# Antibody mutations against a CopG family protein

The target is a ribbon-helix-helix protein of the CopG family from Clostridia.

Target sequence: MTIIEKRTERIKFWLTDKELKQIDRKAKRLGMNRSEYIRHLIANCKLVHTPNIDYESYYKRLKYISDEINHHLIVLNQIGTLDEPRFNHLCEDAVKTAKELSDELTEKLDIEIEKSKVVKA

Starting Fv, numbered sequentially along each chain: VH: QVQLQQSGGGSVKPGGSLKLSCSASGFTVSDFYISWVRQTPEKRLEWVASMLSEVSLYYPDTVKGRFTISRDTVKNIVYLQMSSLRSEDTAMYYCVRMEIGSSYWGQGTTVTVSS VL: DVLLTQTPLSLPVSLGEQASISCRSSQSLLNSNGNTYLEWYLQKPGQSPKLLIYKVSNRVSGVPDRFSGSGSGTDFTLKISRVEAEDLGIYYCFQILNFRETFGGGTKLEIK

Predicted structure:
């Protein structure tokens, strides 16, 4: 015999008009009322925090380096010479930038994993 | 058809400034290595600036710090900004698209620096 | 920077005779890929310079076969086997090693 839990607890909070309409729209798409949708989110939501990393800054830096490397390679094909010191510096910057991102991502993911152990799923 | 149409020359006193323009047609300036080469009254050819990208810019020591190459990729124009001009900068200035086995030269723009 | 020294500075010739122009570089122009990127230009009166020869000995399309380039390392030669009136002007050798463009001092080919 399965025991059915009774819903005896209530929460209240304020929403903007837009927030409420968004909840109602999403609930309707899933064939749920407002309360069912919220309970569905609670039961099925995994708290996965995106690390606070300035991804746009890393993207801009890597795009700049990639574009410069490509320009140097095109000119090498066009005129037969390469600015080797500049090209080597660009390659080193690419490796350094990628390592900085990897290290920051690893460090901040470790922090978020520790936080998720405190927040029970 | 690849063409380079130049403008912006003239006469200026020592210490003055001029900005030369090189309008390209038949190709996109950002896809090519572009140089500025000048010809002195003695008919010597001297390189004065070149541009691979917005940040890979090359100058001889004689003009470094006084001349700046730049471009406008929307208008497809290459510029040479000249400042602190000296009498020895008097020359015919050419913009050049250089490649192995070909080169395309503008028609030339005269710059005269005299008191 | 690579210094290119041309000789002679002035070369008077008779039409139909051979002309020979020398270009000497202050350092080897041999690239690590085995190519030598030395070029020859001709500037006719009232015109922009025009490329004649690239990579020491290769004629640009449309350049007559009476023009020939040779040399290696630091010593280069342009020869014109039978000079015609249209060949008169100033000849320059050119290189672009390490993005440091340099021209020879020029050789004026003129009628004797």
């Amino acid at each position: 015999m399965t025991i059915i839990e009774k819903r005896t607890e209530r929460i209240k909070f304020w929403l903007t008009d837009k927030e409420l309409k968004q909840i109602d729209r999403k609930a309707k798409r899933l064939g749920m009322n407002r309360s069912e949708y919220i309970r569905h989110l609670i039961a099925n939501c995994k708290l996965v925090h995106t690390p606070n990393i300035d991804y746009e800054s890393y993207y801009k830096r890597l795009k700049y380096i990639s574009d410069e490397i490509n320009h140097h390679l095109i000119v090498l094909n066009q005129i037969g010479t390469l600015d080797e010191p500049r090209f080597n510096h660009l390659c080193e910057d690419a490796v350094k930038t990628a390592k900085e991102l990897s290290d920051e991502l690893t460090e901040k993911l470790d922090i978020e994993i520790e936080k998720s152990k405190v927040v029970k799923a | 058809q690849v063409q380079l149409q130049q403008s912006g020359g003239g006469s200026v006193k020592p210490g003055g400034s001029l900005k030369l323009s090189c309008s390209a047609s038949g190709f996109t300036v950002s896809d090519f290595y572009i140089s500025w080469v000048r010809q002195t009254p003695e008919k010597r050819l001297e390189w004065v600036a070149s541009m691979l990208s917005e940040v890979s810019l090359y100058y001889p020591d004689t003009v470094k710090g006084r001349f700046t190459i730049s471009r406008d990729t929307v208008k497809n124009i290459v510029y040479l900004q000249m400042s602190s001009l000296r009498s020895e900068d008097t020359a015919m200035y050419y913009c050049v698209r250089m490649e192995i086995g070909s080169s395309y030269w503008g028609q030339g723009t005269t710059v005269t620096v005299s008191s | 920077d690579v210094l290119l020294t041309q000789t002679p500075l002035s070369l008077p010739v008779s039409l139909g005779e051979q002309a020979s122009i020398s270009c000497r570089s202050s350092q080897s122009l041999l690239n690590s890929n085995g190519n030598t990127y030395l070029e020859w230009y001709l500037q006719k009166p009232g015109q922009s310079p025009k490329l004649l020869i690239y990579k020491v000995s290769n004629r640009v399309s449309g350049v007559p076969d009476r023009f020939s380039g040779s040399g290696s390392g630091t010593d280069f030669t342009l020869k014109i086997s039978r000079v015609e009136a249209e060949d008169l002007g100033i000849y320059y050798c050119f290189q672009i090693l390490n993005f440091r463009e340099t021209f020879g001092g020029g050789t004026k080919l003129e009628i004797k």

All structures and binding outcomes here were predicted computationally, and none was measured experimentally.

## Step 1: VH V55F/M98R

VH V55F/M98R raised predicted affinity and became the parent sequence. The starting Fv had no reliable binding pose. Now VH F55, in CDR-H2, lay against the target's helical Y64 and E68, while VH R98, in CDR-H3, only grazed target I79. The aromatic ring plausibly supplied useful packing surface, although neither mutation was tested alone.

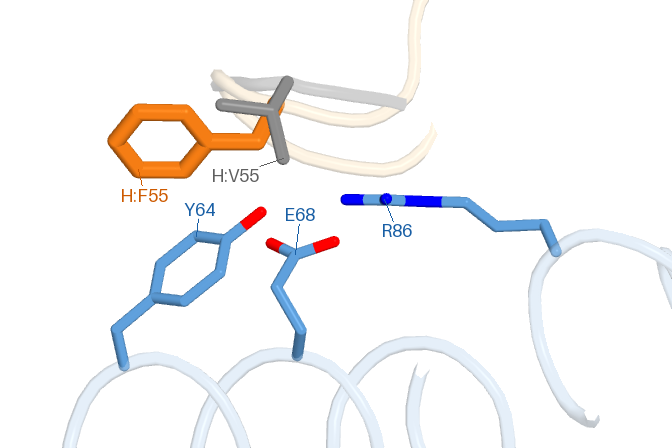
VH V55F near target Y64, E68 and R86, with the old side chain gray, the new one orange and target residues blue. Throughout, dashed lines are the polar contacts of just the one model drawn; only those that persist from model to model count as bonds in the text.

## Step 2: VH I100V

Predicted affinity fell with VH I100V, and the parent sequence stayed. This CDR-H3 position kept its backbone hydrogen bond to target Q78, but valine packed only on I79, whereas isoleucine had also reached Q78 and G80. Being one carbon shorter probably left the end of the target helix less well covered.

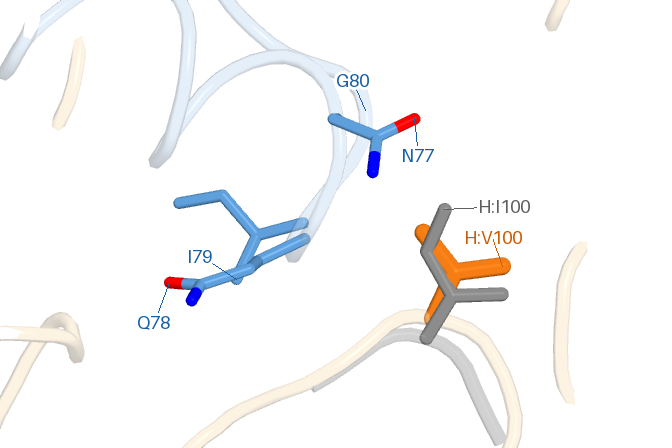
VH I100V beside target Q78, I79 and G80.

## Step 3: VL Y37V

VL Y37V gave higher predicted affinity and was carried forward. The CDR-L1 tyrosine had packed on target G80 and hydrogen-bonded to its backbone, while valine only brushed that loop. However, VL N31 and N35 both gained hydrogen bonds to the G80 backbone, suggesting that removing the ring let these neighbors approach.

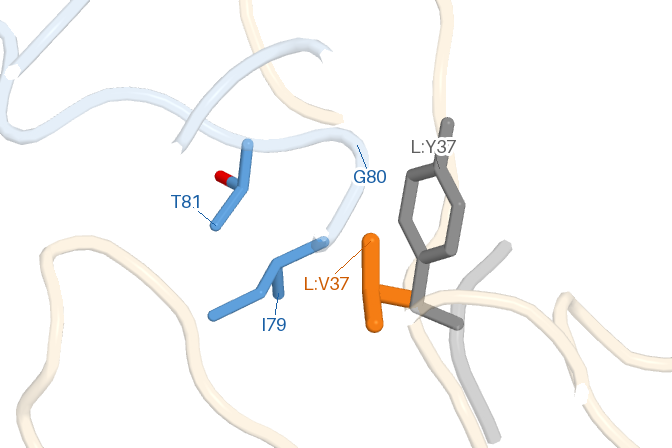
VL Y37V near target I79, G80 and T81.

## Step 4: VH S53R and VL I96G/F99L

Together, VH S53R and VL I96G/F99L lowered predicted affinity and were dropped. VH S53 had hydrogen-bonded to target E68; arginine bonded to H71 instead, despite its charge complementing E68. In CDR-L3, glycine gave up the packing of VL I96 on target I79, while VL L99 kept phenylalanine's partners. Either loss may have contributed.

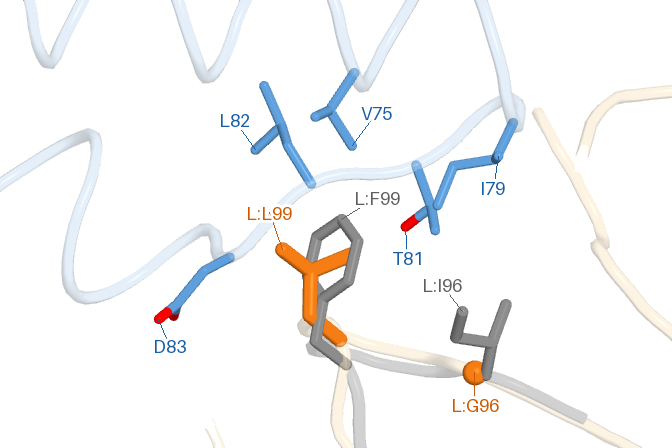
VL I96G/F99L near target V75, I79, T81, L82 and D83.

## Step 5: VH F32Q

Predicted affinity was essentially unchanged by VH F32Q, so the parent sequence was retained. Glutamine packed on target Q78 as phenylalanine had, suggesting that this CDR-H1 position did not need a ring. Nearby, VH Y33 and R98 gained backbone hydrogen bonds to Q78 while VH D31 lost one.

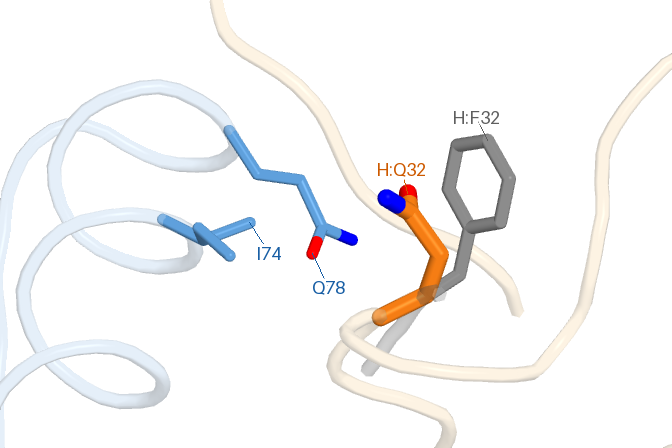
VH F32Q beside target I74 and Q78.

## Step 6: VH S53N/F55V

Predicted affinity was far lower with VH S53N/F55V, which was discarded. VH N53 kept serine's hydrogen bond to target E68 and added one to H71. VH V55 still touched target Y64 and E68, but its backbone bond to R86 disappeared, as did VH Y33's packing on V75. Valine may have been a poor substitute for the broad ring, though the pair shared responsibility.

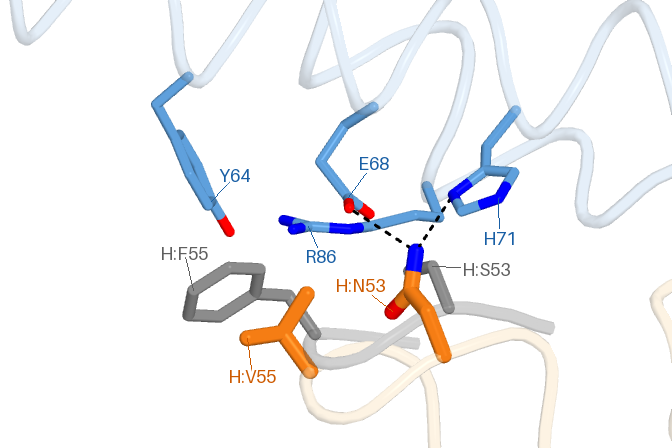
VH S53N/F55V near target Y64, E68, H71 and R86.

## Step 7: VH S56E and VL N31Q/V37Y

VH S56E with VL N31Q/V37Y sharply lowered predicted affinity and was rejected. No reliable pose remained. VH S56 had hydrogen-bonded to target E68, H72 and R86, and VL N31 to G80 and T81. Glutamate may have been repelled by E68, while the longer glutamine and restored tyrosine may have crowded the target loop.

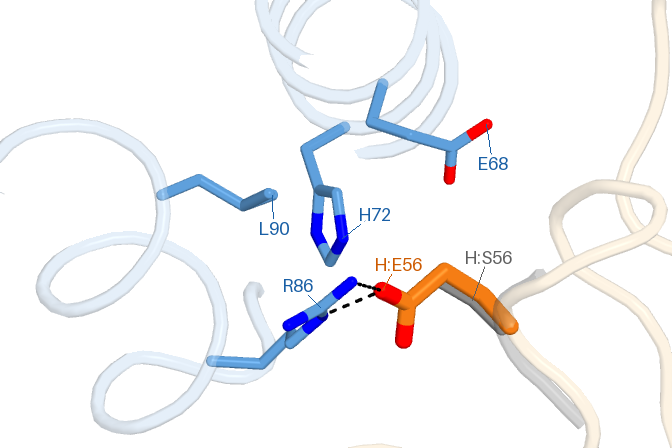
VH S56E near target E68, H72 and R86.

## Step 8: VH L52M/F55I

A large drop in predicted affinity followed VH L52M/F55I, leaving the parent sequence in place. Methionine kept leucine's packing on target H71, H72 and V75, but VH I55 no longer reached Y64. As in step 6, a branched aliphatic side chain at VH 55 accompanied a steep decline, hinting that the ring mattered.

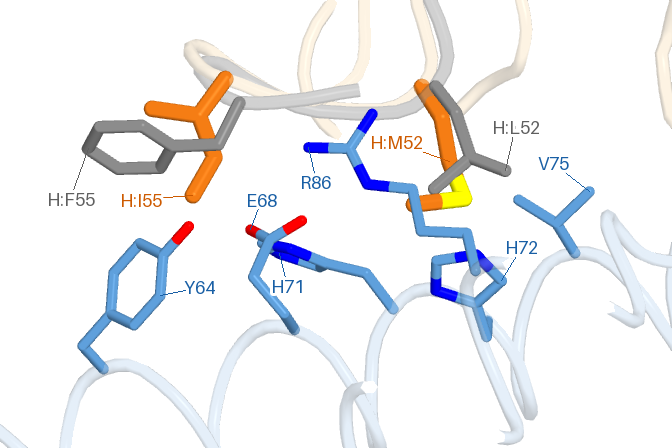
VH L52M/F55I along target Y64, E68, H71, H72 and V75.

## Step 9: VL F99Y

With VL F99Y, predicted affinity was lower, so phenylalanine stayed. Tyrosine kept the packing on target V75, T81, L82 and D83 and added I79, while VL I96 lost its hold on I79 and VL N35 its packing on G80. The added hydroxyl found no hydrogen-bond partner on the target and may have been costly to bury.

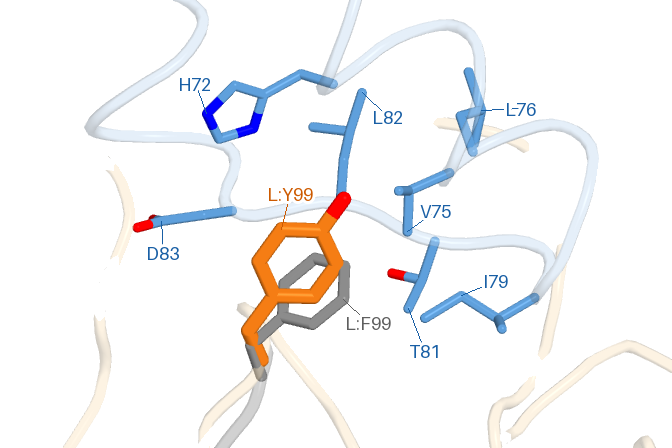
VL F99Y among target V75, I79, T81, L82 and D83.

## Step 10: VH I100F

VH I100F left predicted affinity about level and was not adopted. Phenylalanine preserved both the backbone hydrogen bond to target Q78 and the packing on Q78, I79 and G80. Taken with step 2, this suggested that the position needed sufficient reach but gained little from extra bulk.

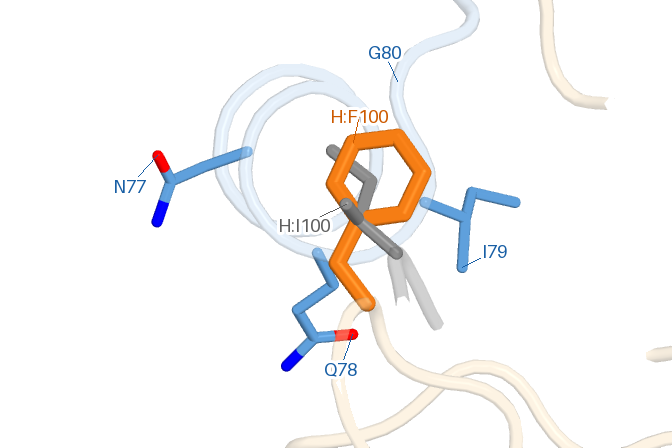
VH I100F against target Q78, I79 and G80.

## Step 11: VH F32Q/S56T and VL F99L

Predicted affinity rose with VH F32Q/S56T and VL F99L, making this the parent sequence. VH Q32 still packed on target Q78, with the nearby backbone bonds rearranged as in step 5. VH T56 kept the hydrogen bond to target E68, lost those to H72 and R86, and packed on R86 instead. VL L99 held target V75, L82 and D83 but released T81. These contacts did not clearly explain the gain. F32Q alone had been neutral, pointing to the other mutations or the combination.

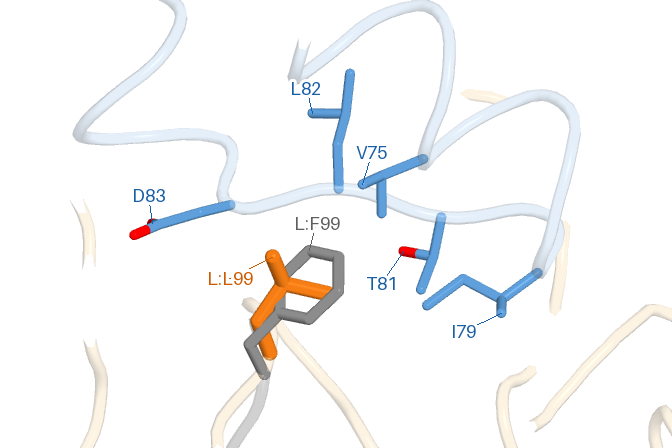
VL F99L near target V75, T81, L82 and D83.

## Step 12: VH T56W and VL I96E/N98S

The combination of VH T56W and VL I96E/N98S had lower predicted affinity and was set aside. Tryptophan kept the hydrogen bond to target E68 and packed more widely, reaching H71 and H72. However, VL S98 lost asparagine's bond to the target E84 backbone and its packing on P85. VL E96, only lightly in contact like isoleucine, brought charge near hydrophobic target I79. The VL changes may have outweighed any benefit from tryptophan.

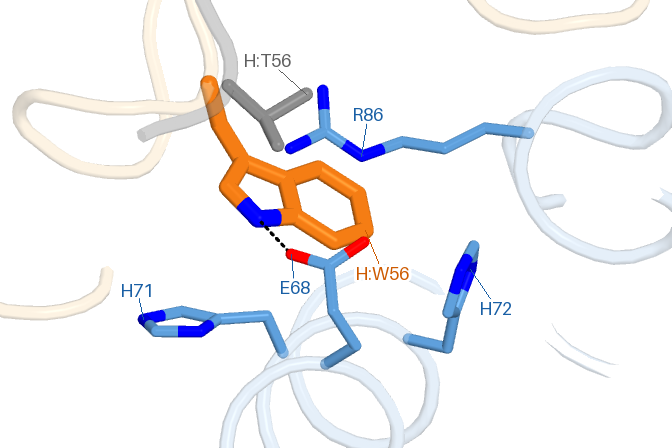
VH T56W beside target E68, H71, H72 and R86.

## Step 13: VH L52I and VL L99I

Little changed in predicted affinity with VH L52I and VL L99I, and both leucines were kept. VH I52 lost target H71 but held H72 and V75, while VL I99 traded target V75 for T81. Similar size and hydrophobicity probably made the pair tolerable.

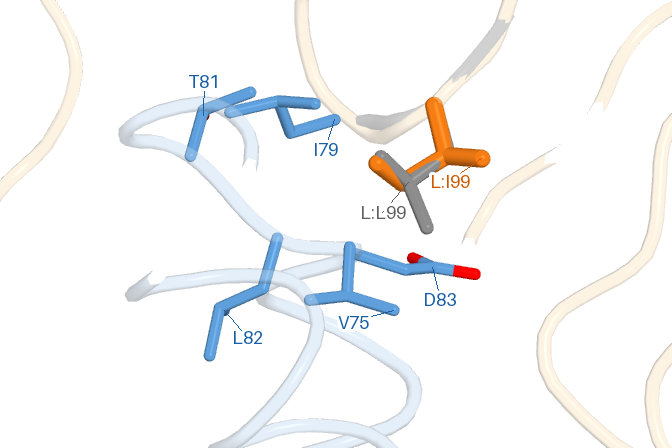
VL L99I near target V75, T81, L82 and D83.

## Step 14: VH Y33K/R98Y and VL N98I

VH Y33K/R98Y with VL N98I reduced predicted affinity and was not kept. Both VH positions retained their backbone hydrogen bonds to target Q78. VH K33 still packed on target V75 and I79, but put a charge beside these hydrophobic residues. VL I98 lost the bond to the target E84 backbone and the packing on P85, echoing step 12. Both effects were plausible penalties.

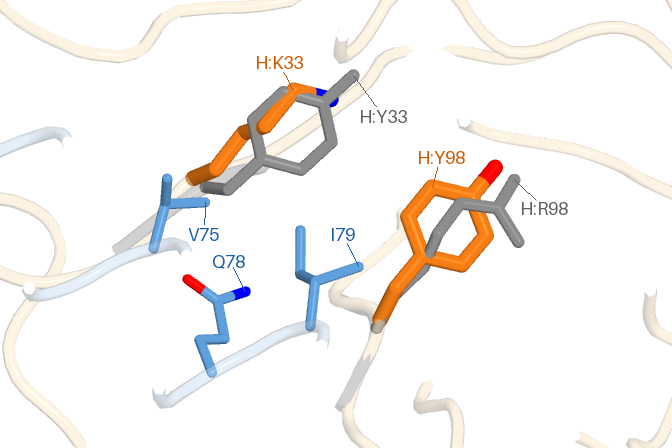
VH Y33K/R98Y near target V75, Q78 and I79.

## What the predictions favor

The best design came from step 11 and carried VH F32Q/V55F/S56T/M98R and VL Y37V/F99L. Its predicted affinity was far higher than the start's, and its interface was modelled with moderate confidence.

Final sequence: VH: QVQLQQSGGGSVKPGGSLKLSCSASGFTVSDQYISWVRQTPEKRLEWVASMLSEFTLYYPDTVKGRFTISRDTVKNIVYLQMSSLRSEDTAMYYCVRREIGSSYWGQGTTVTVSS VL: DVLLTQTPLSLPVSLGEQASISCRSSQSLLNSNGNTVLEWYLQKPGQSPKLLIYKVSNRVSGVPDRFSGSGSGTDFTLKISRVEAEDLGIYYCFQILNLRETFGGGTKLEIK

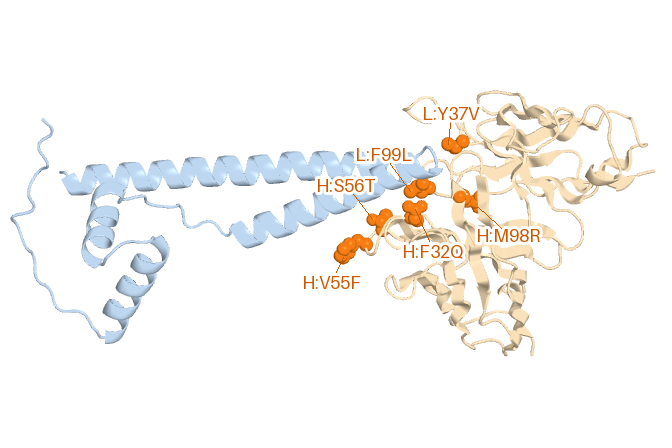
The final complex, with the target pale blue, the Fv pale orange and side chains that differ from the start as orange spheres.

Along the target helix, the predictions favor an aromatic ring at VH 55 against Y64, and small hydroxyl side chains at VH 53 and 56 bonding to E68. The target's V75 and I79 suit hydrophobic cover from VH Y33, L52 and I100 and VL L99. Target Q78 is held by backbone hydrogen bonds from VH 33, 98 and 100.

At the target loop and just beyond, they favor a compact residue at VL 37, with asparagines at VL 31 and 98 bonding to T81 and the E84 backbone.

The clearest things to avoid are shortening VH I100 and placing tyrosine at VL 37 or 99. Evidence from combined mutations also argues, less firmly, against losing the VH 55 ring, replacing VL N98, or putting charge beside the target's hydrophobic patch or an acid beside its E68.